The target was a PadR family transcriptional regulator from Gemmatimonadota.

Target sequence: MSETALPLLKGTVDMLVLKALSWGPMHGFGIALWLEEHSAGTLGLDDSMTYQVLHRLEGKGHIAAKWRITENKRRARFYTLTADGQRYLADQAMAWQRYSSSVTGIMSLRTRPA

Starting binder: SNSIDLEEFREILKDAIRRLRENGVHELADELERVLKNEEIFREFYEFIRERVEDAGLEGSEEQIYRKKRSLIINNYEEFKAERAERQ

Here is the predicted structure of the unmutated complex.
């Protein structure tokens, strides 16, 4: 596959994982699937990134893991967004909005600003 | 697809290890390498993953299904390790 996507900013996948969990608990493979399906190749996600992010966020206390039994009667680690994680998500989402708006604004300039 | 055979599993596991190392995830890569080198553990992990691939009903292009299988292997290793430890 061609490598035409821009590199991800550090921390971007963290925010996306937290966003996925904002709607309720998910197990790790489910989060990875959700990201794969919603990124559609435009973000250049590597499937090992979800594993790294989950462990980093758990270590920081932004998510917590519990064992649950799935509908197929298999045990899986389910992750939930903690209160601290929700605050971190909100902060990161606002920062991303400012960052992305600034980049887009500069790239949209067609003439030298006065 | 609903299935994964042993040779496909071996190749995807090797690929997963390579990608983890390329991305600096050395601890997991080392653990999976030890699984690859121990036939008993390797066969147990294969059966564990095969069941989950069958349950997942993976869809998409051949490339998308391949990536989903690789992701399933990577993201279910902790469950495998925990389940194996409990059988002691």
């Amino acid at each position: 596959m061609s490598e035409t996507a821009l590199p991800l900013l550090k921390g971007t996948v963290d925010m996306l994982v937290l966003k996925a969990l904002s709607w309720g608990p998910m197990h790790g493979f489910g989060i990875a699937l959700w990201l794969e399906e919603h990124s559609a190749g435009t973000l250049g996600l590597d499937d090992s990134m979800t594993y790294q992010v989950l462990h980093r966020l758990e270590g920081k206390g932004h998510i917590a893991a519990k064992w649950r039994i799935t509908e197929n009667k298999r045990r899986a680690r389910f992750y939930t967004l903690t209160a601290d994680g929700q605050r971190y998500l909100a902060d990161q989402a606002m920062a991303w909005q400012r960052y992305s708006s600034s980049v887009t604004g500069i790239m949209s300039l067609r003439t030298r600003p006065a | 697809s609903n299935s994964i055979d042993l040779e496909e599993f071996r190749e995807i596991l090797k690929d997963a290890i390579r990608r983890l190392r390329e991305n600096g995830v050395h601890e997991l890569a080392d653990e999976l390498e030890r699984v690859l080198k121990n036939e008993e553990i390797f066969r147990e992990f294969y059966e564990f993953i095969r069941e989950r691939v069958e349950d997942a009903g993976l869809e998409g292009s051949e490339e998308q299904i391949y990536r989903k299988k690789r992701s399933l292997i990577i993201n279910n290793y902790e469950e495998f390790k925990a389940e194996r430890a409990e059988r002691q």

Every structure and binding effect described here was computed, and none was measured.

## Trial 1: R19L and K68Y

We begin with two positive residues on the binder. Arg19, in helix 1, formed a salt bridge with the target's Asp46, while Lys68, in helix 4, lay against the target's Leu33 and Glu36 and paired with Glu37. With R19L and K68Y, the design ranked worse than its parent, the best design so far. It could not be placed reliably on the target, perhaps because both mutations removed a charge facing an acidic surface.

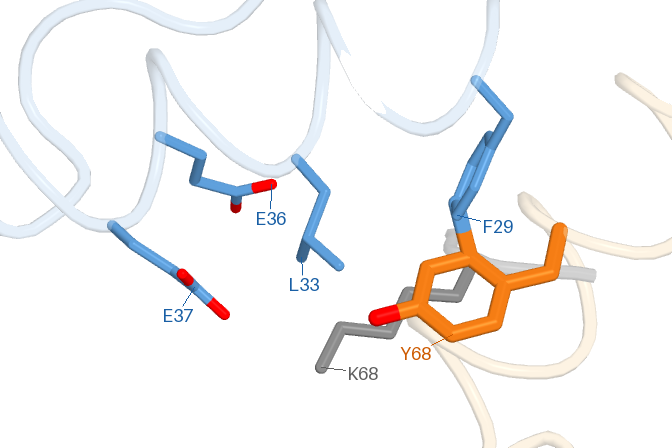
K68Y near the target's Phe29, Leu33, Glu36 and Glu37, with the old side chain gray, the new one orange and target residues blue. Dashes in these pictures mark polar contacts in a single prediction; a bond that most other predictions lack is treated as absent in the text.

## Trial 2: R70Q and L72Y

In helix 4, the binder's Arg70 made a salt bridge with the target's Asp47, and Leu72 rested on the target's Phe29. Together, R70Q and L72Y were predicted to diminish binding. No clear binding mode emerged, and either the lost charge or the altered packing could have been responsible.

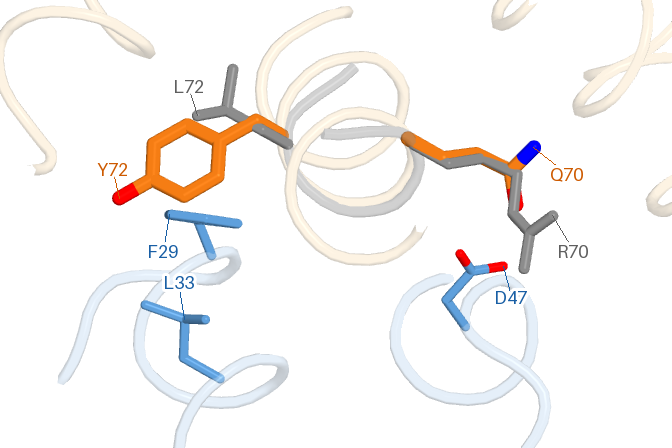
L72Y and R70Q, laid onto the parent's pose, with the target's Phe29, Leu33 and Asp47.

## Trial 3: R70L and L72M

The same pair, facing the target's Asp47 and Phe29, became leucine and methionine. This variant was expected to be a weaker binder, and its position was uncertain. Methionine kept position 72 hydrophobic, but leucine at 70 had no way to pair with an aspartate.

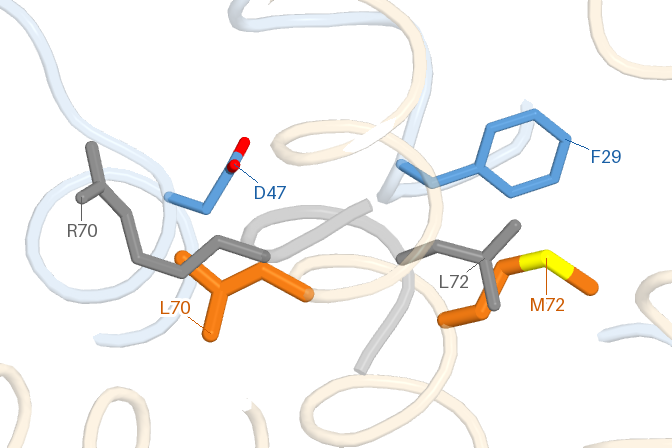
R70L and L72M beside the target's Phe29 and Asp47.

## Trial 4: L58M and E63P

The binder's loop residue Leu58 also touched the target's Phe29, whereas Glu63, in helix 4, had no lasting contact. The combination of L58M and E63P ranked worse and gave no dependable complex. Proline may have disturbed the helix, or methionine may have fitted the ring less well.

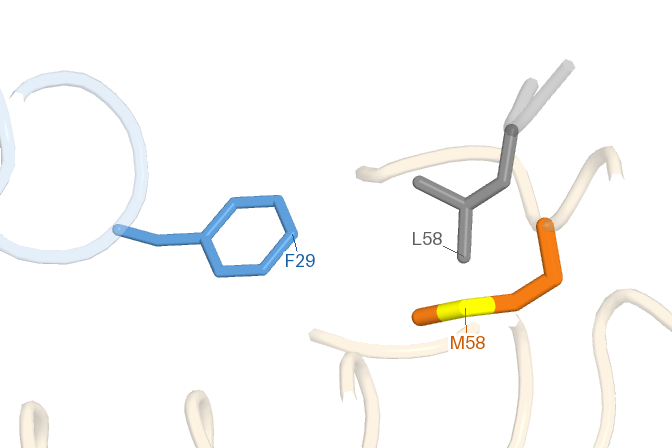
L58M next to the target's Phe29.

## Trial 5: R70N and L72M

Here asparagine replaced the arginine that met the target's Asp47, and methionine replaced the leucine on Phe29. The pair was predicted to diminish binding, leaving the placement unresolved. Asparagine can form hydrogen bonds, but was plausibly too short and neutral to stand in for arginine.

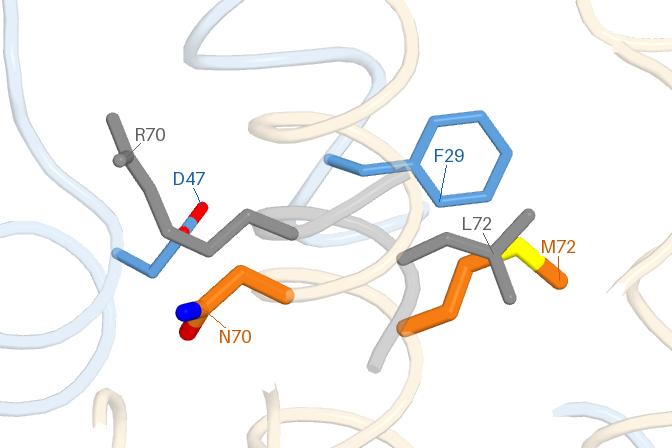
R70N and L72M with the target's Phe29 and Asp47.

## Trial 6: R19Q

This single mutation exchanged the binder's Arg19, the partner of the target's Asp46, for glutamine. The result ranked worse, without a trustworthy pose. Taken with trial 1, it suggested that the starting design benefited from a positive charge here.

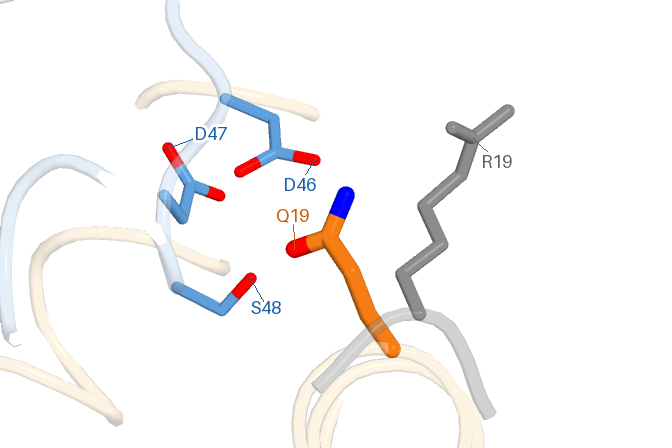
R19Q near the target's Asp46, Asp47 and Ser48.

## Trial 7: E79R and E86R

Farther along helix 4, the binder's Glu79 sat against the target's Trp67 and Ala76 and hydrogen-bonded to the backbone of Arg77. Glu86 formed a salt bridge with the target's Arg75. Reversing both charges gave what was expected to be a weaker binder, with no settled orientation. Repulsion from these arginine-rich strands was a likely cause.

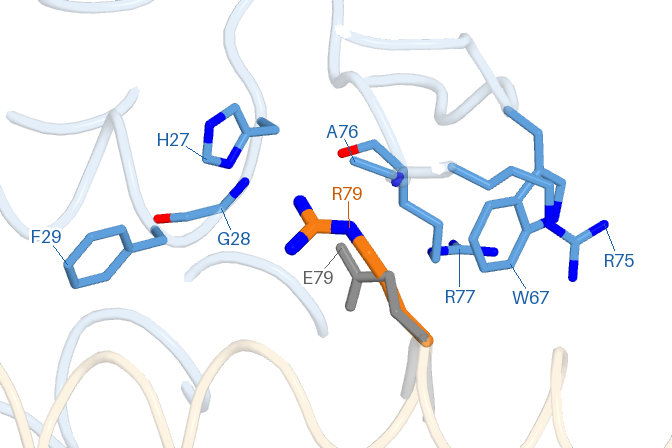
E79R, laid onto the parent's pose, with target residues including His27, Trp67, Arg75 and Arg77.

## Trial 8: N75E

The binder's Asn75, in helix 4, nestled against the target's Gly28 and Phe29. On its own, N75E was predicted to diminish binding. The complex was too uncertain to read contacts from, but a negative charge may have been costly in a partly buried spot near the target's Asp47.

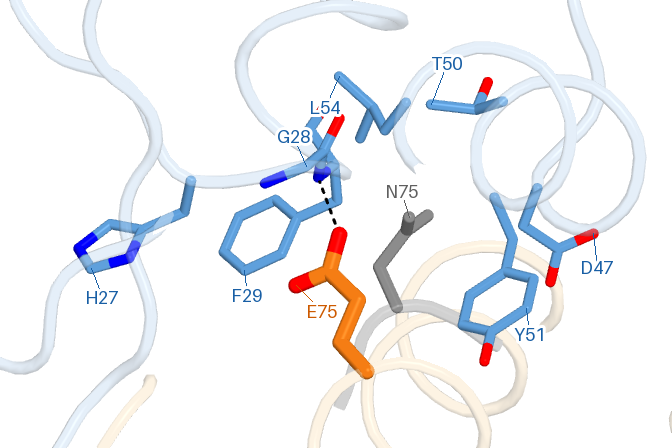
N75E among target residues including Gly28, Phe29, Asp47 and Tyr51.

## Trial 9: E63D and R70T

E63D shortened a binder residue with no stable target contact, and R70T replaced the partner of the target's Asp47. The design ranked worse and lacked a credible pose. Every replacement of Arg70 had now fared poorly, which pointed to its salt bridge, although each had come with a second mutation.

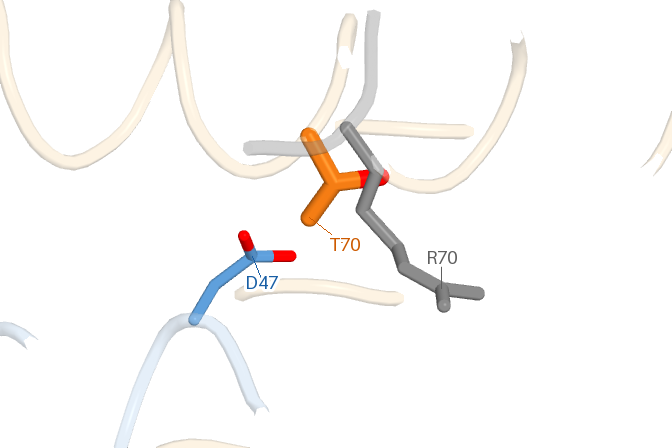
R70T beside the target's Asp47.

## Trial 10: D55S and K68E

In helix 3, the binder's Asp55 touched the target's Asn72 and paired with Arg74, while Lys68 faced the target's Leu33, Glu36 and Glu37. With D55S and K68E, a weaker binder was expected. No convincing arrangement was found, possibly because serine gave up a salt bridge while glutamate set like charges together.

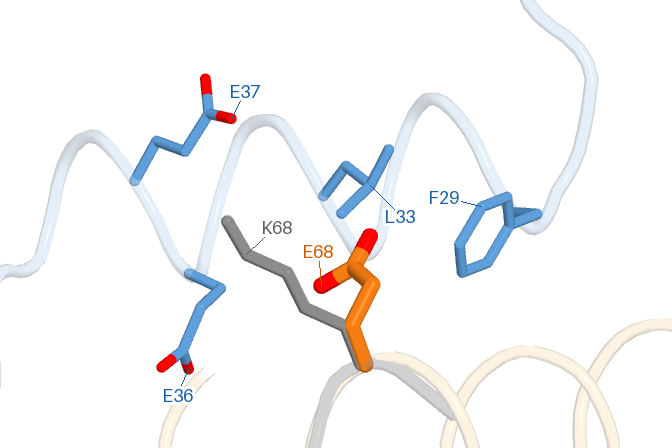
K68E, laid onto the parent's pose, with the target's Phe29, Leu33, Glu36 and Glu37.

## Trial 11: D55G and R67Y

These mutations changed the binder's Asp55, paired with the target's Arg74, and Arg67 of helix 4, paired with the target's Glu36. The variant ranked worse, and its docking was unclear. Neither new residue could form a salt bridge, and glycine may also have loosened helix 3.

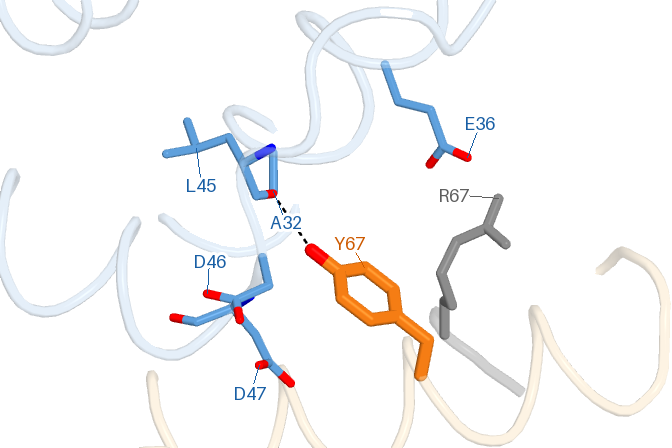
R67Y near target residues including Glu36, Asp46 and Asp47.

## Trial 12: E63K and E79D

E63K reversed a binder charge that had no persistent target partner. E79D shortened the side chain lying by the target's Trp67, Ala76 and Arg77. Together they were predicted to boost binding greatly, and this design became the parent.

Asp79 kept the glutamate's contacts and added a hydrogen bond to the target's His27, so the shorter acid may have fitted better. Lys63 still made no regular contact, but could have helped through longer-range charge effects. The trial did not separate the two.

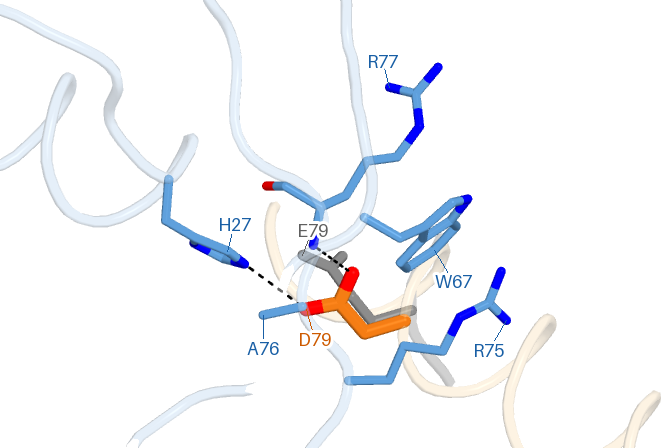
E79D with the target's His27, Trp67, Arg75, Ala76 and Arg77.

## Trial 13: D79Y

Tyrosine next replaced the binder's Asp79, which hydrogen-bonded to the target's His27 and Arg77 backbone and leaned on Trp67 and Ala76. The design ranked far worse and no longer had a well-defined pose. A bulky, neutral ring probably could not reproduce the small acid's hydrogen bonds.

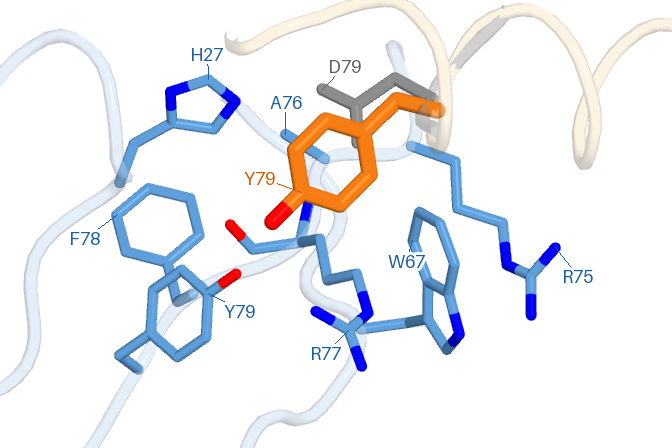
D79Y, laid onto the parent's pose, with target residues including His27, Trp67 and Arg77.

## Trial 14: N76F

The binder's Asn76, in helix 4, only grazed the target's His27 and Phe29. With N76F, the design was expected to be a much stronger binder, and it became the parent.

Phe76 packed against both target rings, probably filling space that asparagine had left open. Elsewhere, the binder's Glu51 and Asp55 gained packing on the target's Arg74, and Asp55 traded its hydrogen bond with Asn72 for packing. The binder's Asn23 lost a backbone hydrogen bond with the target's Gln52, and Asp79 lost touch with Ala76.

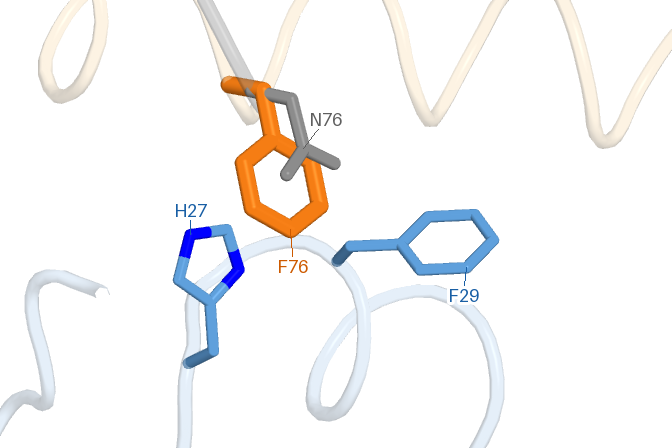
N76F beside the target's His27 and Phe29.

## Trial 15: R50K and N75E

R50K altered a helix 3 residue with no consistent target contact, and N75E again changed the binder residue on the target's Gly28 and Phe29. This pair ranked far worse and yielded no reliable structure of the complex. Given trial 8, the glutamate was the likelier cause.

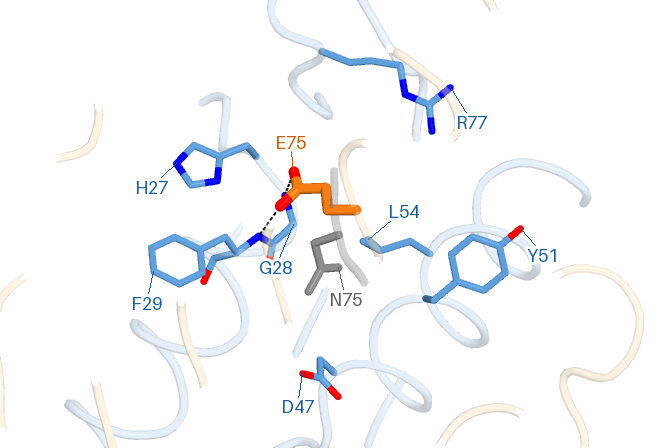
N75E with target residues including Gly28, Phe29, Asp47 and Tyr51.

## Trial 16: N75M and E78D

The binder's Asn75 touched the target's Gly28 and Phe29, and nearby Glu78 both packed on and hydrogen-bonded to the target's Tyr51. N75M with E78D was predicted to boost binding, and both were carried forward.

Met75 kept the old contacts and reached the target's Asp47, Thr50 and Tyr51. Asp78 gave up packing on Tyr51 but retained the hydrogen bond, adding another to the target's His55 and a salt bridge with Arg77. The binder's Ser71 also gained a hydrogen bond to Asp47, and Ile74 packed against it. Fuller packing, the new polar links or both could have accounted for the gain.

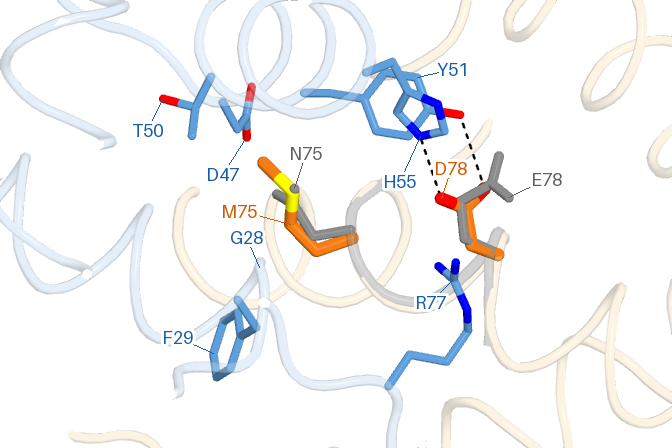
N75M and E78D with target residues including Phe29, Thr50, Tyr51, His55 and Arg77.

## Trial 17: M75Q and A82P

The binder's Met75 spanned the target's Gly28, Phe29, Asp47, Thr50 and Tyr51, while Ala82, in helix 4, rested on the target's Trp67. With M75Q and A82P the design ranked about the same, so the parent stayed.

Gln75 touched only Gly28 and Phe29, and Pro82 remained on Trp67. The binder's Ser71 lost a hydrogen bond to Asp47, while Asp79 gained packing on His27. The contacts did not readily explain the tie, which cautioned against crediting methionine alone in trial 16.

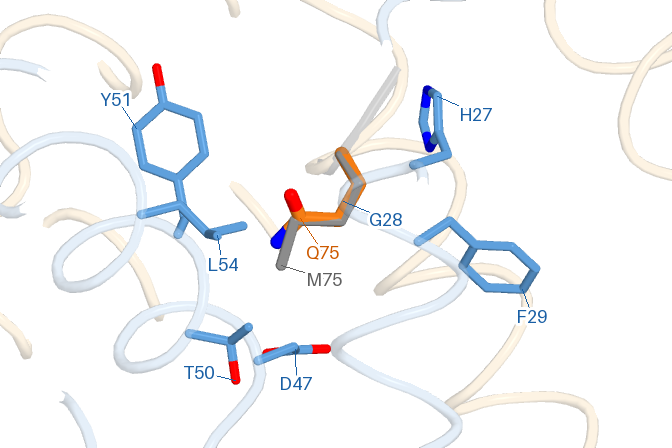
M75Q among target residues including Gly28, Phe29, Asp47, Thr50 and Tyr51.

## What the predictions favored

The best design came from trial 16 and carried E63K, N75M, N76F, E78D and E79D. It ranked far better than the start, and its interface was predicted with confidence.

Final binder: SNSIDLEEFREILKDAIRRLRENGVHELADELERVLKNEEIFREFYEFIRERVEDAGLEGSEKQIYRKKRSLIIMFYDDFKAERAERQ

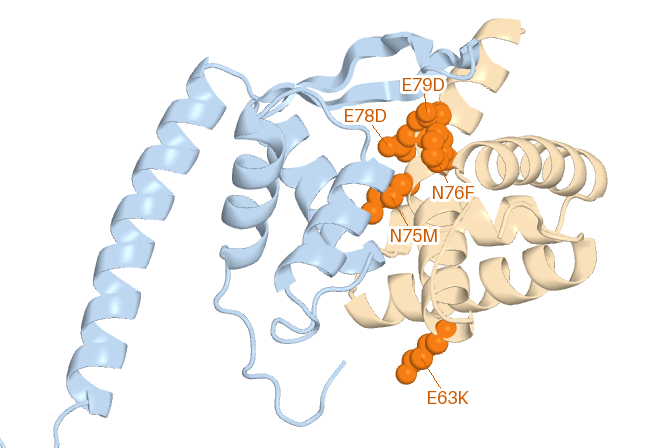
The final complex, with the target pale blue, the binder pale orange and side chains that differ from the start as orange spheres.

Helix 4 carried most of the interface. Around the target's Phe29, the predictions favored hydrophobic packing from the binder's Leu58, Leu72 and especially Phe76, the clearest gain from a single mutation. Position 75 suited a neutral side chain, with methionine in the best design and glutamine apparently tolerated. The binder's Val25, Leu28 and Ile74 covered the target's Tyr51.

Around that core, the predictions favored complementary charges. Short acids at binder positions 78 and 79 met the target's His27, Tyr51, His55 and Arg77, while Glu51, Asp55 and Glu86 paired with the target's Arg74 and Arg75. The binder's Arg67 and Arg70 answered the target's Glu36 and Asp47. Arg19 and Lys68 also seemed worth keeping, although their salt bridges were absent from the final model.

The changes to avoid, by these predictions, were glutamate at 75, a bulky residue at 79, and removing or reversing the charges that faced the target, bearing in mind that most of those charge changes were tested only in pairs.